A nanobody against a DUF3303 domain-containing protein from Alicyclobacillus

Our starting design was a 112-residue nanobody, modelled against the helices and strands of a DUF3303 domain-containing protein from Alicyclobacillus.

Here is the target: MLFHVTARHDIDNCGMYNDEVRQALQEFLPTMPSRCQELDVKVHFAVAGHPDHVFYLLVEADDLTAICTLLCEVPMKQEFDIKPVRRVDRTNAIG

And here is the starting nanobody: EVQLVESGGGLVQAGGSLRLSCVASGITLSHSSQAWYRQPPGNERDWVATILITTTFYADSVKGRFTVSRDNAKNTLYLQMNSLEPEDTATYYCWDFRHGIWGQGTLVTVSS

Here is the predicted structure of the unmutated complex.
């Protein structure tokens, strides 16, 4: 099941400008592959919205709880918008 | 089949340089995000660098010395390592976030 995630943070909480956040992120990042495997979460893409202080992700998991667990482990104060989504597929119903 | 294959490791003297490659087959690297990790002998795996589709991030210990890049035409991820130190001795792995897979690793040994 696909979910789109928008993750926004204030400039004061950005790892680019906050050394404490940057250090915490660097300690967290070694754990991400193991956590993704344990939670069965696949990250289809992730992009940084420069200079808007936002990340956009397309993630896949069997349920929302797995995604929320992973996102809440990230050691940066963020606001999340998480929506279930589907790829836009052409069906033969239009033709 | 889907796989990542690292290469370019070896023995190098301190202050030297190496370029690691991670060649992907069965997947397209430009449609995902990748990272380099390293496991020093007898230690846990550490994060080295991440390349999102447009943005790169580096561990403080390697910033300014290492550069991650991707050649989309060759479907290959690179790690350019300059000013190598003995503390950089490790097996280096590439990881693809979309497919949840590791490469087999390539050993880098930096002698003093």
């Amino acid at each position: 099941m696909l979910f789109h995630v928008t993750a926004r943070h204030d400039i004061d909480n950005c790892g680019m400008y906050n050394d404490e956040v940057r250090q915490a992120l660097q300690e967290f990042l070694p754990t991400m592959p193991s956590r993704c495997q344990e939670l069965d979460v696949k990250v289809h893409f992730a992009v940084a919205g420069h200079p808007d202080h936002v990340f956009y992700l397309l993630v896949e998991a069997d349920d929302l709880t797995a995604i929320c667990t992973l996102l809440c482990e990230v050691p940066m104060k963020q606001e999340f918008d998480i929506k279930p989504v589907r790829r836009v597929d052409r069906t033969n119903a239009i033709g | 089949e889907v796989q990542l294959v690292e290469s370019g490791g070896g023995l190098v003297q301190a202050g030297g340089s190496l370029r690691l490659s991670c060649v992907a087959s069965g997947i397209t690297l430009s449609h995902s995000s990748q990272a380099w990790y390293r496991q020093p002998p007898g230690n846990e795996r550490d994060w080295v660098a991440t390349i999102l589709i447009t943005t790169t991030f580096y561990a403080d210990s390697v910033k300014g010395r290492f550069t991650v890049s991707r050649d989309n035409a060759k479907n290959t991820l690179y790690l350019q390592m300059n000013s190598l130190e003995p503390e950089d001795t490790a097996t280096y792995y590439c990881w693809d976030f979309r497919h949840g897979i590791w490469g087999q690793g390539t050993l880098v040994t930096v002698s003093s």

I number residues sequentially along each chain, without an antibody numbering scheme. All the structures were computer-generated, and effects on binding were predicted from those models, never measured.

The nanobody's framework met the target's helices. Its Tyr37, Trp47 and Trp102 covered a patch around the target's Leu29, Pro30 and Pro33, while its Asp60 formed a salt bridge with the target's Arg22. CDR2 lay along the target's strand at Ala46 to Ala48, and CDR3 hydrogen-bonded to the backbone of the target's Val43.

Round one combined H31Y and F97Y. The binder's His31, in CDR1, grazed the target's His44, and its Phe97, in CDR3, rested on the target's Met32 and paired backbones with Val43. When we introduced the pair, what we saw was far looser predicted binding. No reliable pose emerged. A hydroxyl may be awkward beside the greasy methionine, but this round could not separate the substitutions.

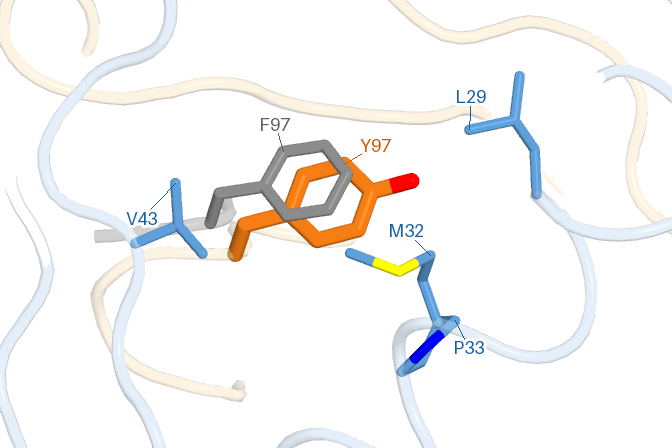
F97Y is shown near the target's Leu29, Met32, Pro33 and Val43, with the old side chain gray, the new one orange and target residues blue. Here and below, any dashes link polar atoms that lie close in one sampled model; the text counts only contacts that most of the models share.

Round two tried S32V, at a CDR1 serine that brushed the target's Val43 and His44. If I had to sum up the prediction, it'd be much worse. The binder could not be placed with confidence. Such light contacts hardly explain that, though the loop may need a small, unbranched residue here.

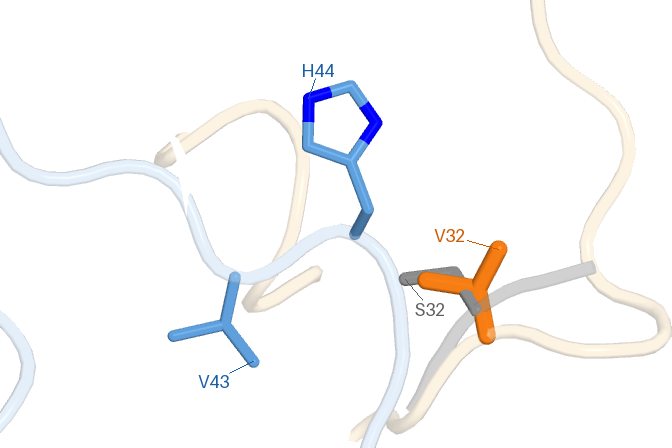
S32V is laid onto the earlier pose beside the target's Val43 and His44.

Round three made W95M in CDR3, where the tryptophan lay against the target's Pro33 and Gln37. Engineered into the starting design, it greatly loosened predicted binding. The pose became uncertain, probably because a slim, flexible chain cannot replace a broad ring stacked against proline.

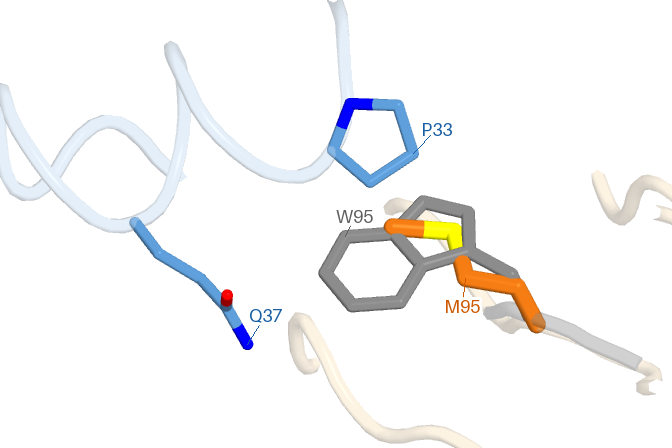
W95M is laid onto the earlier pose beside the target's Pro33 and Gln37.

Round four changed CDR2 with I53P, T54S and T55G. Ile53 touched the target's Val47 and Thr55 its Ala48, while Thr54 had no consistent partner. With these in, we saw far weaker predicted binding and no dependable pose. Proline and glycine could both reshape the loop, but no single substitution could be blamed.

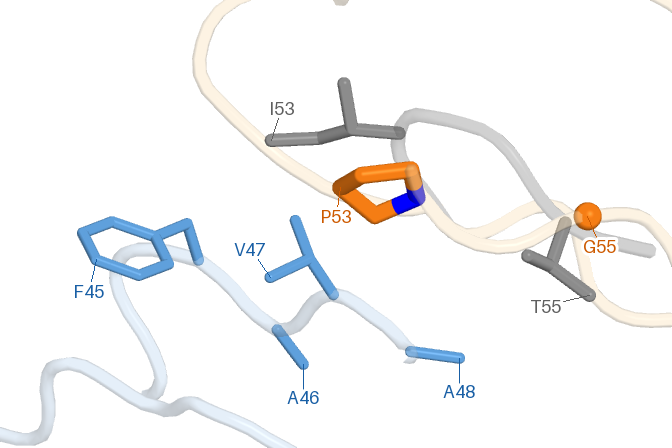
I53P and T55G are laid onto the earlier pose along the target's Phe45 to Ala48.

Round five tried I53W, replacing that same isoleucine against the target's Val47. In short, the forecast was much worse. The model found no convincing placement, which suggests that tryptophan is too bulky for this spot beside the strand.

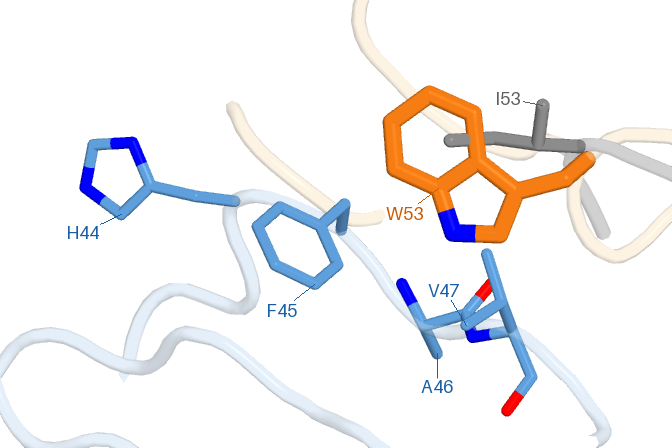
I53W is laid onto the earlier pose along the target's His44 to Val47.

Round six paired L52M with R98K. In CDR2, Leu52 touched the target's Ala46 and Val47. In CDR3, Arg98 bonded to the backbone of the target's Val43, lay against and hydrogen-bonded to its His44, and sat near its like-charged Arg87. Built into the starting design, the pair tightened predicted binding, giving a new best design so far. Met52 kept the leucine's contacts and also reached the target's Phe55. Lys98 lost the hydrogen bond to His44 but kept the rest, including the nearby like charge. Methionine's flexible reach may have helped, though both substitutions went forward and shared the credit.

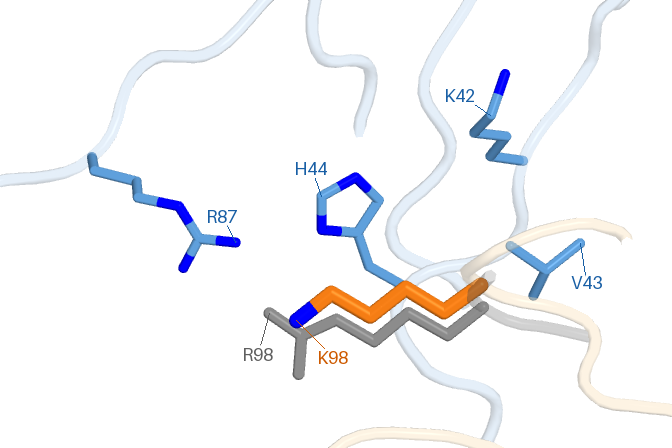
R98K is shown with the target's Lys42, Val43, His44 and Arg87.

Round seven brought I53L and G100P. Ile53 now touched the target's Phe45 and Val47, and the backbone of Gly100, in CDR3, hydrogen-bonded to the target's Gln37. On introducing them, we saw predicted binding fall sharply, with no trustworthy pose. I would suspect the proline, which restricts the backbone and lacks an amide hydrogen.

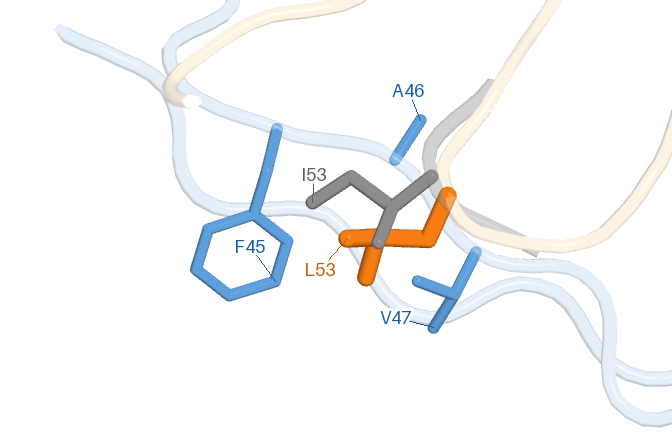
I53L is laid onto the earlier pose near the target's Phe45, Ala46 and Val47.

Round eight tested F97W, where the phenylalanine contacted the target's Met32 and Val43. In a word, the prediction was better. Trp97 kept those contacts and the backbone bond to Val43, and extended to the target's Pro33 and Cys36. The larger ring probably filled more of the hydrophobic space between helix and strand. It joined Met52 and Lys98 in the best design so far.

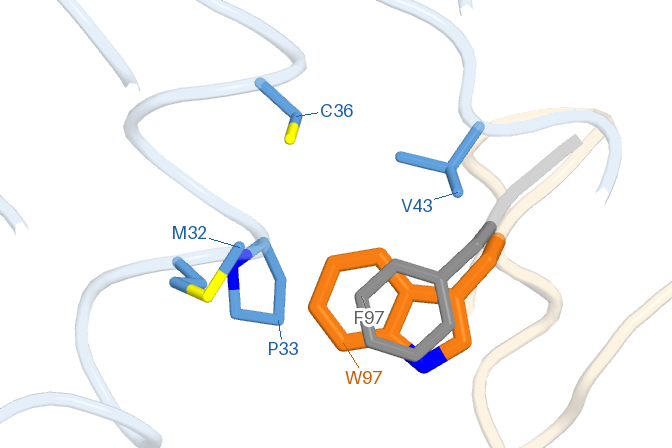
F97W is shown with the target's Met32, Pro33, Cys36 and Val43.

Round nine combined S33L, W95V and W97I. Ser33, in CDR1, skimmed the target's Ala46, Trp95 covered its Pro33 and Gln37, and Trp97 held the contacts I just described. Engineered into the best design so far, these greatly weakened modelled binding. No pose was convincing. Losing both large rings is a plausible cause, although the leucine may have contributed.

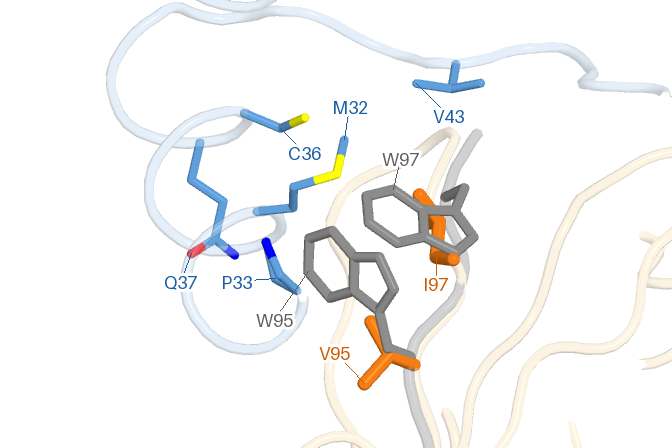
W97I and W95V are laid onto the earlier pose near the target's Met32, Pro33, Cys36, Gln37 and Val43.

Round ten tried H31T, M52V and W97F. His31 grazed the target's His44, Met52 met its Ala46 and Val47, and Trp97 spanned its Met32, Pro33, Cys36 and Val43. When we made these changes, we saw far looser predicted binding and an uncertain pose. Phenylalanine had served at 97 before, so I suspect the short, branched residues at 31 or 52.

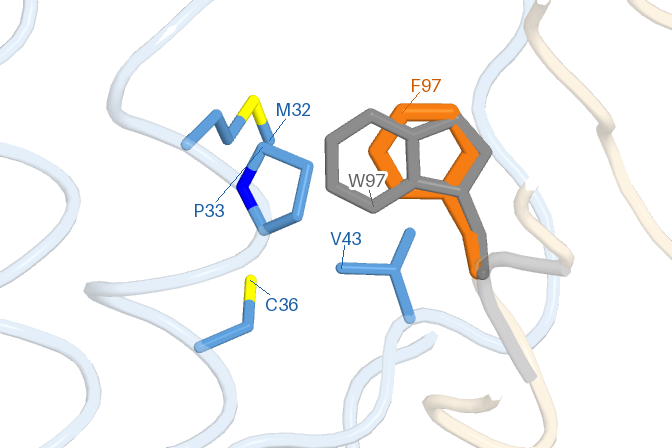
W97F is shown with the target's Met32, Pro33, Cys36 and Val43.

Round eleven tried H31Y, A59H and W97F. His31 and Trp97 sat as before, and Ala59, in CDR2, only just reached the target's Gln26. Summed up in a word, the forecast was better. His59 lay properly against Gln26, and Tyr31 lightly touched the target's His44 and Phe45. Phe97 gave up Pro33 and Cys36 but kept Met32 and the backbone bond. Gains at 59 or 31 presumably outweighed the smaller ring, though neither was tested alone. All three entered the best design so far, and Tyr31's presence shifted suspicion for round one toward Tyr97.

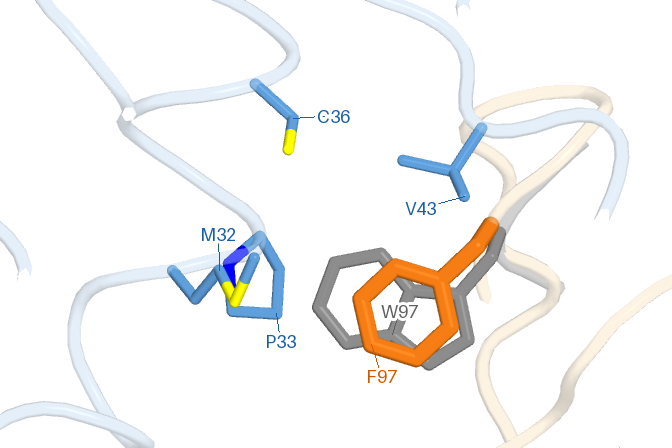
W97F is shown beside the target's Met32, Pro33, Cys36 and Val43.

Round twelve combined I53L, F97V and K98N. Ile53 touched the target's Phe45 and Val47, Phe97 its Met32 and Lys98 its His44, with both CDR3 residues bonded to its Val43 backbone. Put into the best design so far, the trio greatly loosened predicted binding. There was no reliable pose, perhaps because the shorter CDR3 side chains no longer supported the backbone pairing.

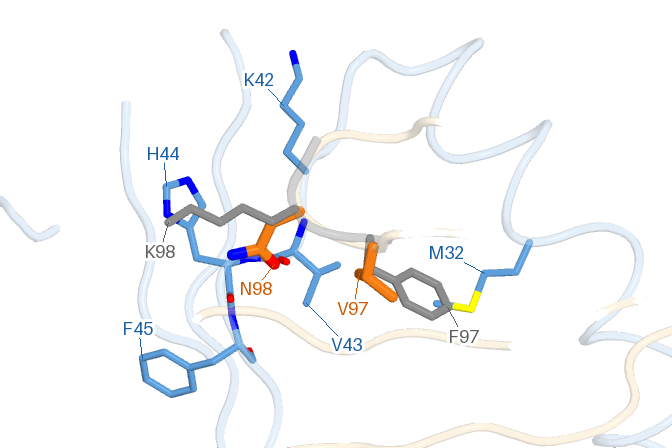
K98N and F97V are laid onto the earlier pose near the target's Met32 and Lys42 to Phe45.

Round thirteen made I53L alone, at the isoleucine touching the target's Phe45 and Val47. With it in, what we saw was roughly steady predicted binding. Leu53 kept Val47, lost Phe45 and gained a backbone hydrogen bond with the target's Ala46, apparently an even trade. Ile53 stayed, and the losses in rounds seven and twelve looked more attributable to the accompanying substitutions.

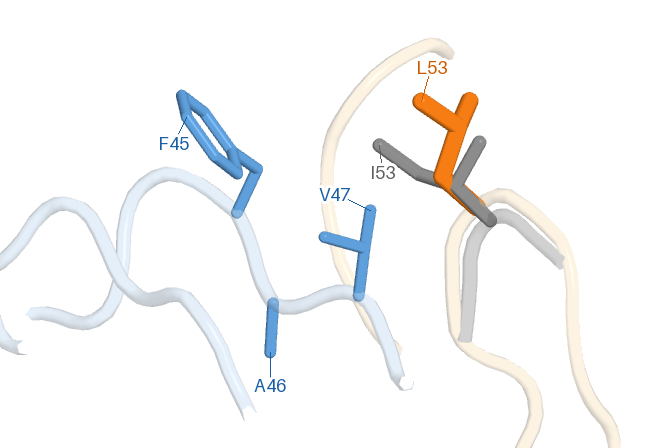
I53L is shown with the target's Phe45, Ala46 and Val47.

Round fourteen tried I53F, T54S and F97Y. Ile53 met the target's Phe45 and Val47, Thr54 brushed its Ala48, and Phe97 rested on its Met32. My summary of the prediction would be much worse. The binder found no credible placement. A ring at 53 and a hydroxyl at 97 were both suspects, given the earlier rounds.

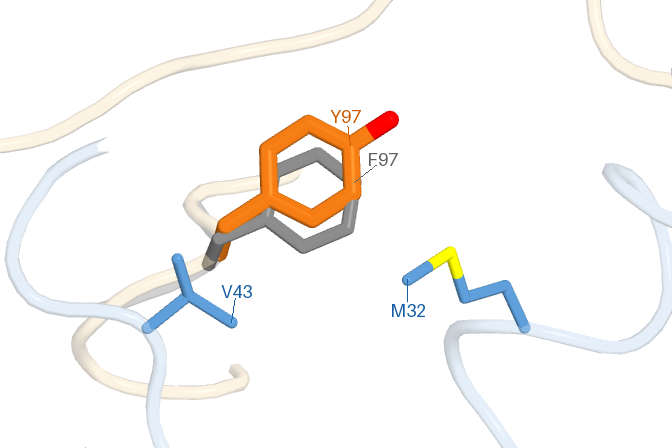
F97Y is laid onto the earlier pose near the target's Met32 and Val43.

Round fifteen combined S32T, T54A and F97Y. Ser32 and Thr54 lightly touched the target's His44 and Ala48 respectively, and Phe97 lay on its Met32. Added to the best design so far, they sharply weakened predicted binding and left the pose in doubt. Tyr97 was again a candidate, but so was threonine, which branches like the valine of round two.

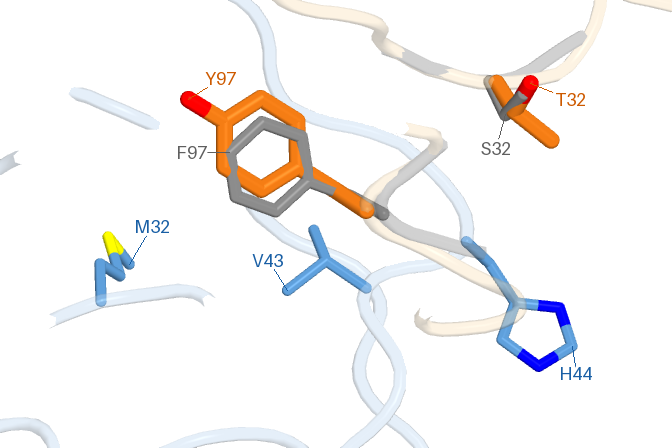
F97Y and S32T are laid onto the earlier pose near the target's Met32, Val43 and His44.

Round sixteen paired F97V, at the ring on the target's Met32, with G100L, at the glycine bonded to the target's Gln37. When we introduced them, we saw far looser predicted binding, without a dependable pose. Valine may be too short to cover the methionine, and leucine may strain a backbone shape suited to glycine.

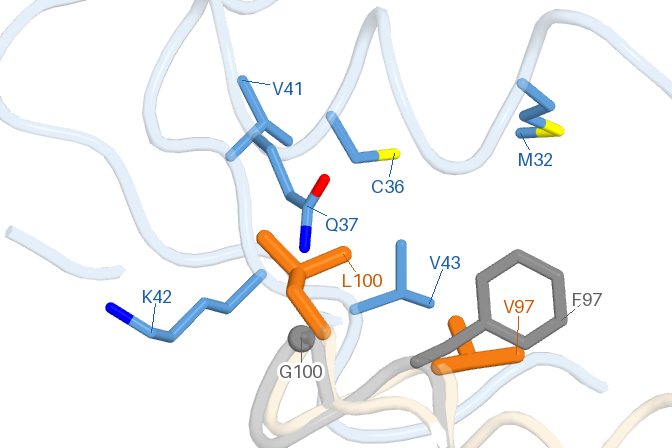
F97V and G100L are laid onto the earlier pose near the target's Met32, Cys36, Gln37 and Val41 to Val43.

Round seventeen tested S33I, at the serine skimming the target's Ala46. Put briefly, the forecast was much worse. No pose could be trusted. As with leucine here earlier, there may have been too little room for a large side chain.

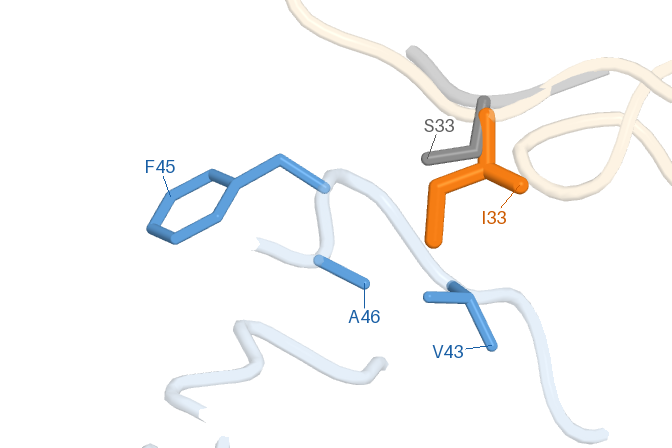
S33I is laid onto the earlier pose near the target's Val43, Phe45 and Ala46.

Round eighteen combined T54V and K98D. Thr54 brushed the target's Ala48, while Lys98 bonded to its Val43 backbone and lay on its His44, near Arg87. Engineered into the best design so far, the pair greatly loosened predicted binding. Yet Val54 still brushed Ala48, and Asp98 kept the lysine's contacts, added a hydrogen bond to His44 and removed the like-charge pairing. The contacts do not explain this loss.

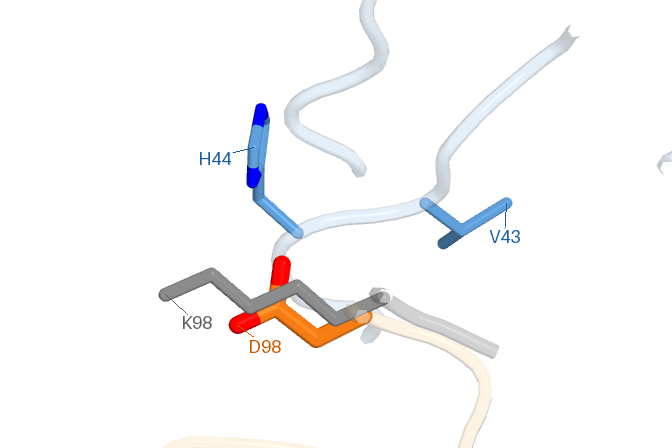
K98D is shown with the target's Val43 and His44.

Round nineteen tried M52L and T55I. Met52 touched the target's Ala46 and Phe55, and the binder's Thr55 met the target's Ala48. With both in, we saw much weaker predicted binding. Leu52 contacted Ala46, Val47 and Phe55, and Ile55 still met Ala48, so the contacts give no clear reason. Methionine's flexibility or threonine's hydroxyl may have mattered.

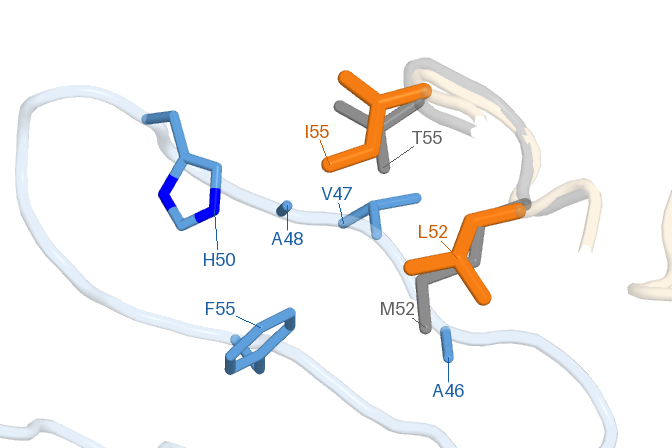
M52L and T55I are shown near the target's Ala46, Val47, Ala48, His50 and Phe55.

The overall best was the design from round eleven, carrying H31Y, L52M, A59H and R98K, with position 97 back at phenylalanine. It had a confidently modelled interface and was predicted to bind far better than the start.

Its sequence was: EVQLVESGGGLVQAGGSLRLSCVASGITLSYSSQAWYRQPPGNERDWVATIMITTTFYHDSVKGRFTVSRDNAKNTLYLQMNSLEPEDTATYYCWDFKHGIWGQGTLVTVSS

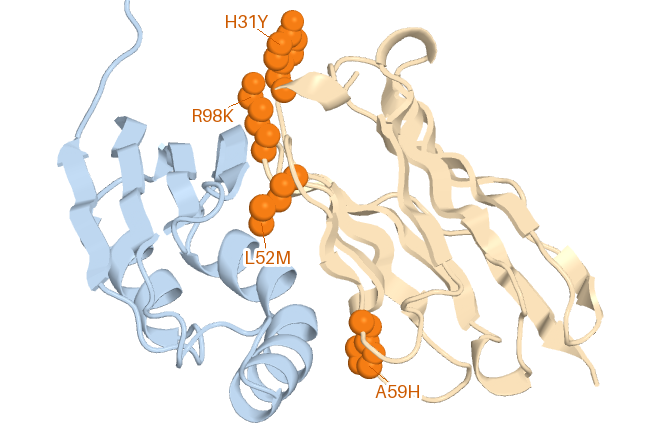
The whole final complex is shown with the target pale blue, the binder pale orange and the side chains that differ from the start as orange spheres.

So what does this target want? Over its helices, the predictions favor aromatic rings: tryptophan at binder position 95, and phenylalanine or tryptophan at 97. Tryptophan won the direct comparison at 97 but was never tried alongside Tyr31 and His59. The binder's Tyr37, Trp47, Phe57, Asp60 and Trp102 also carried the interface, though none was varied.

Along the target's strands, the predictions favor methionine at binder position 52, isoleucine or leucine at 53, and lysine at 98, with the backbone pairing to the target's Val43 intact. Histidine at 59, against the target's Gln26, and tyrosine at 31 were favored in combination.

The predictions argue against enlarging the binder's Ser32 or Ser33, shrinking Trp95 or putting tryptophan at 53. More tentatively, since these changes came only in groups, they argue against tyrosine or aliphatic residues at 97, asparagine or aspartate at 98, and replacing Thr54, Thr55 or Gly100.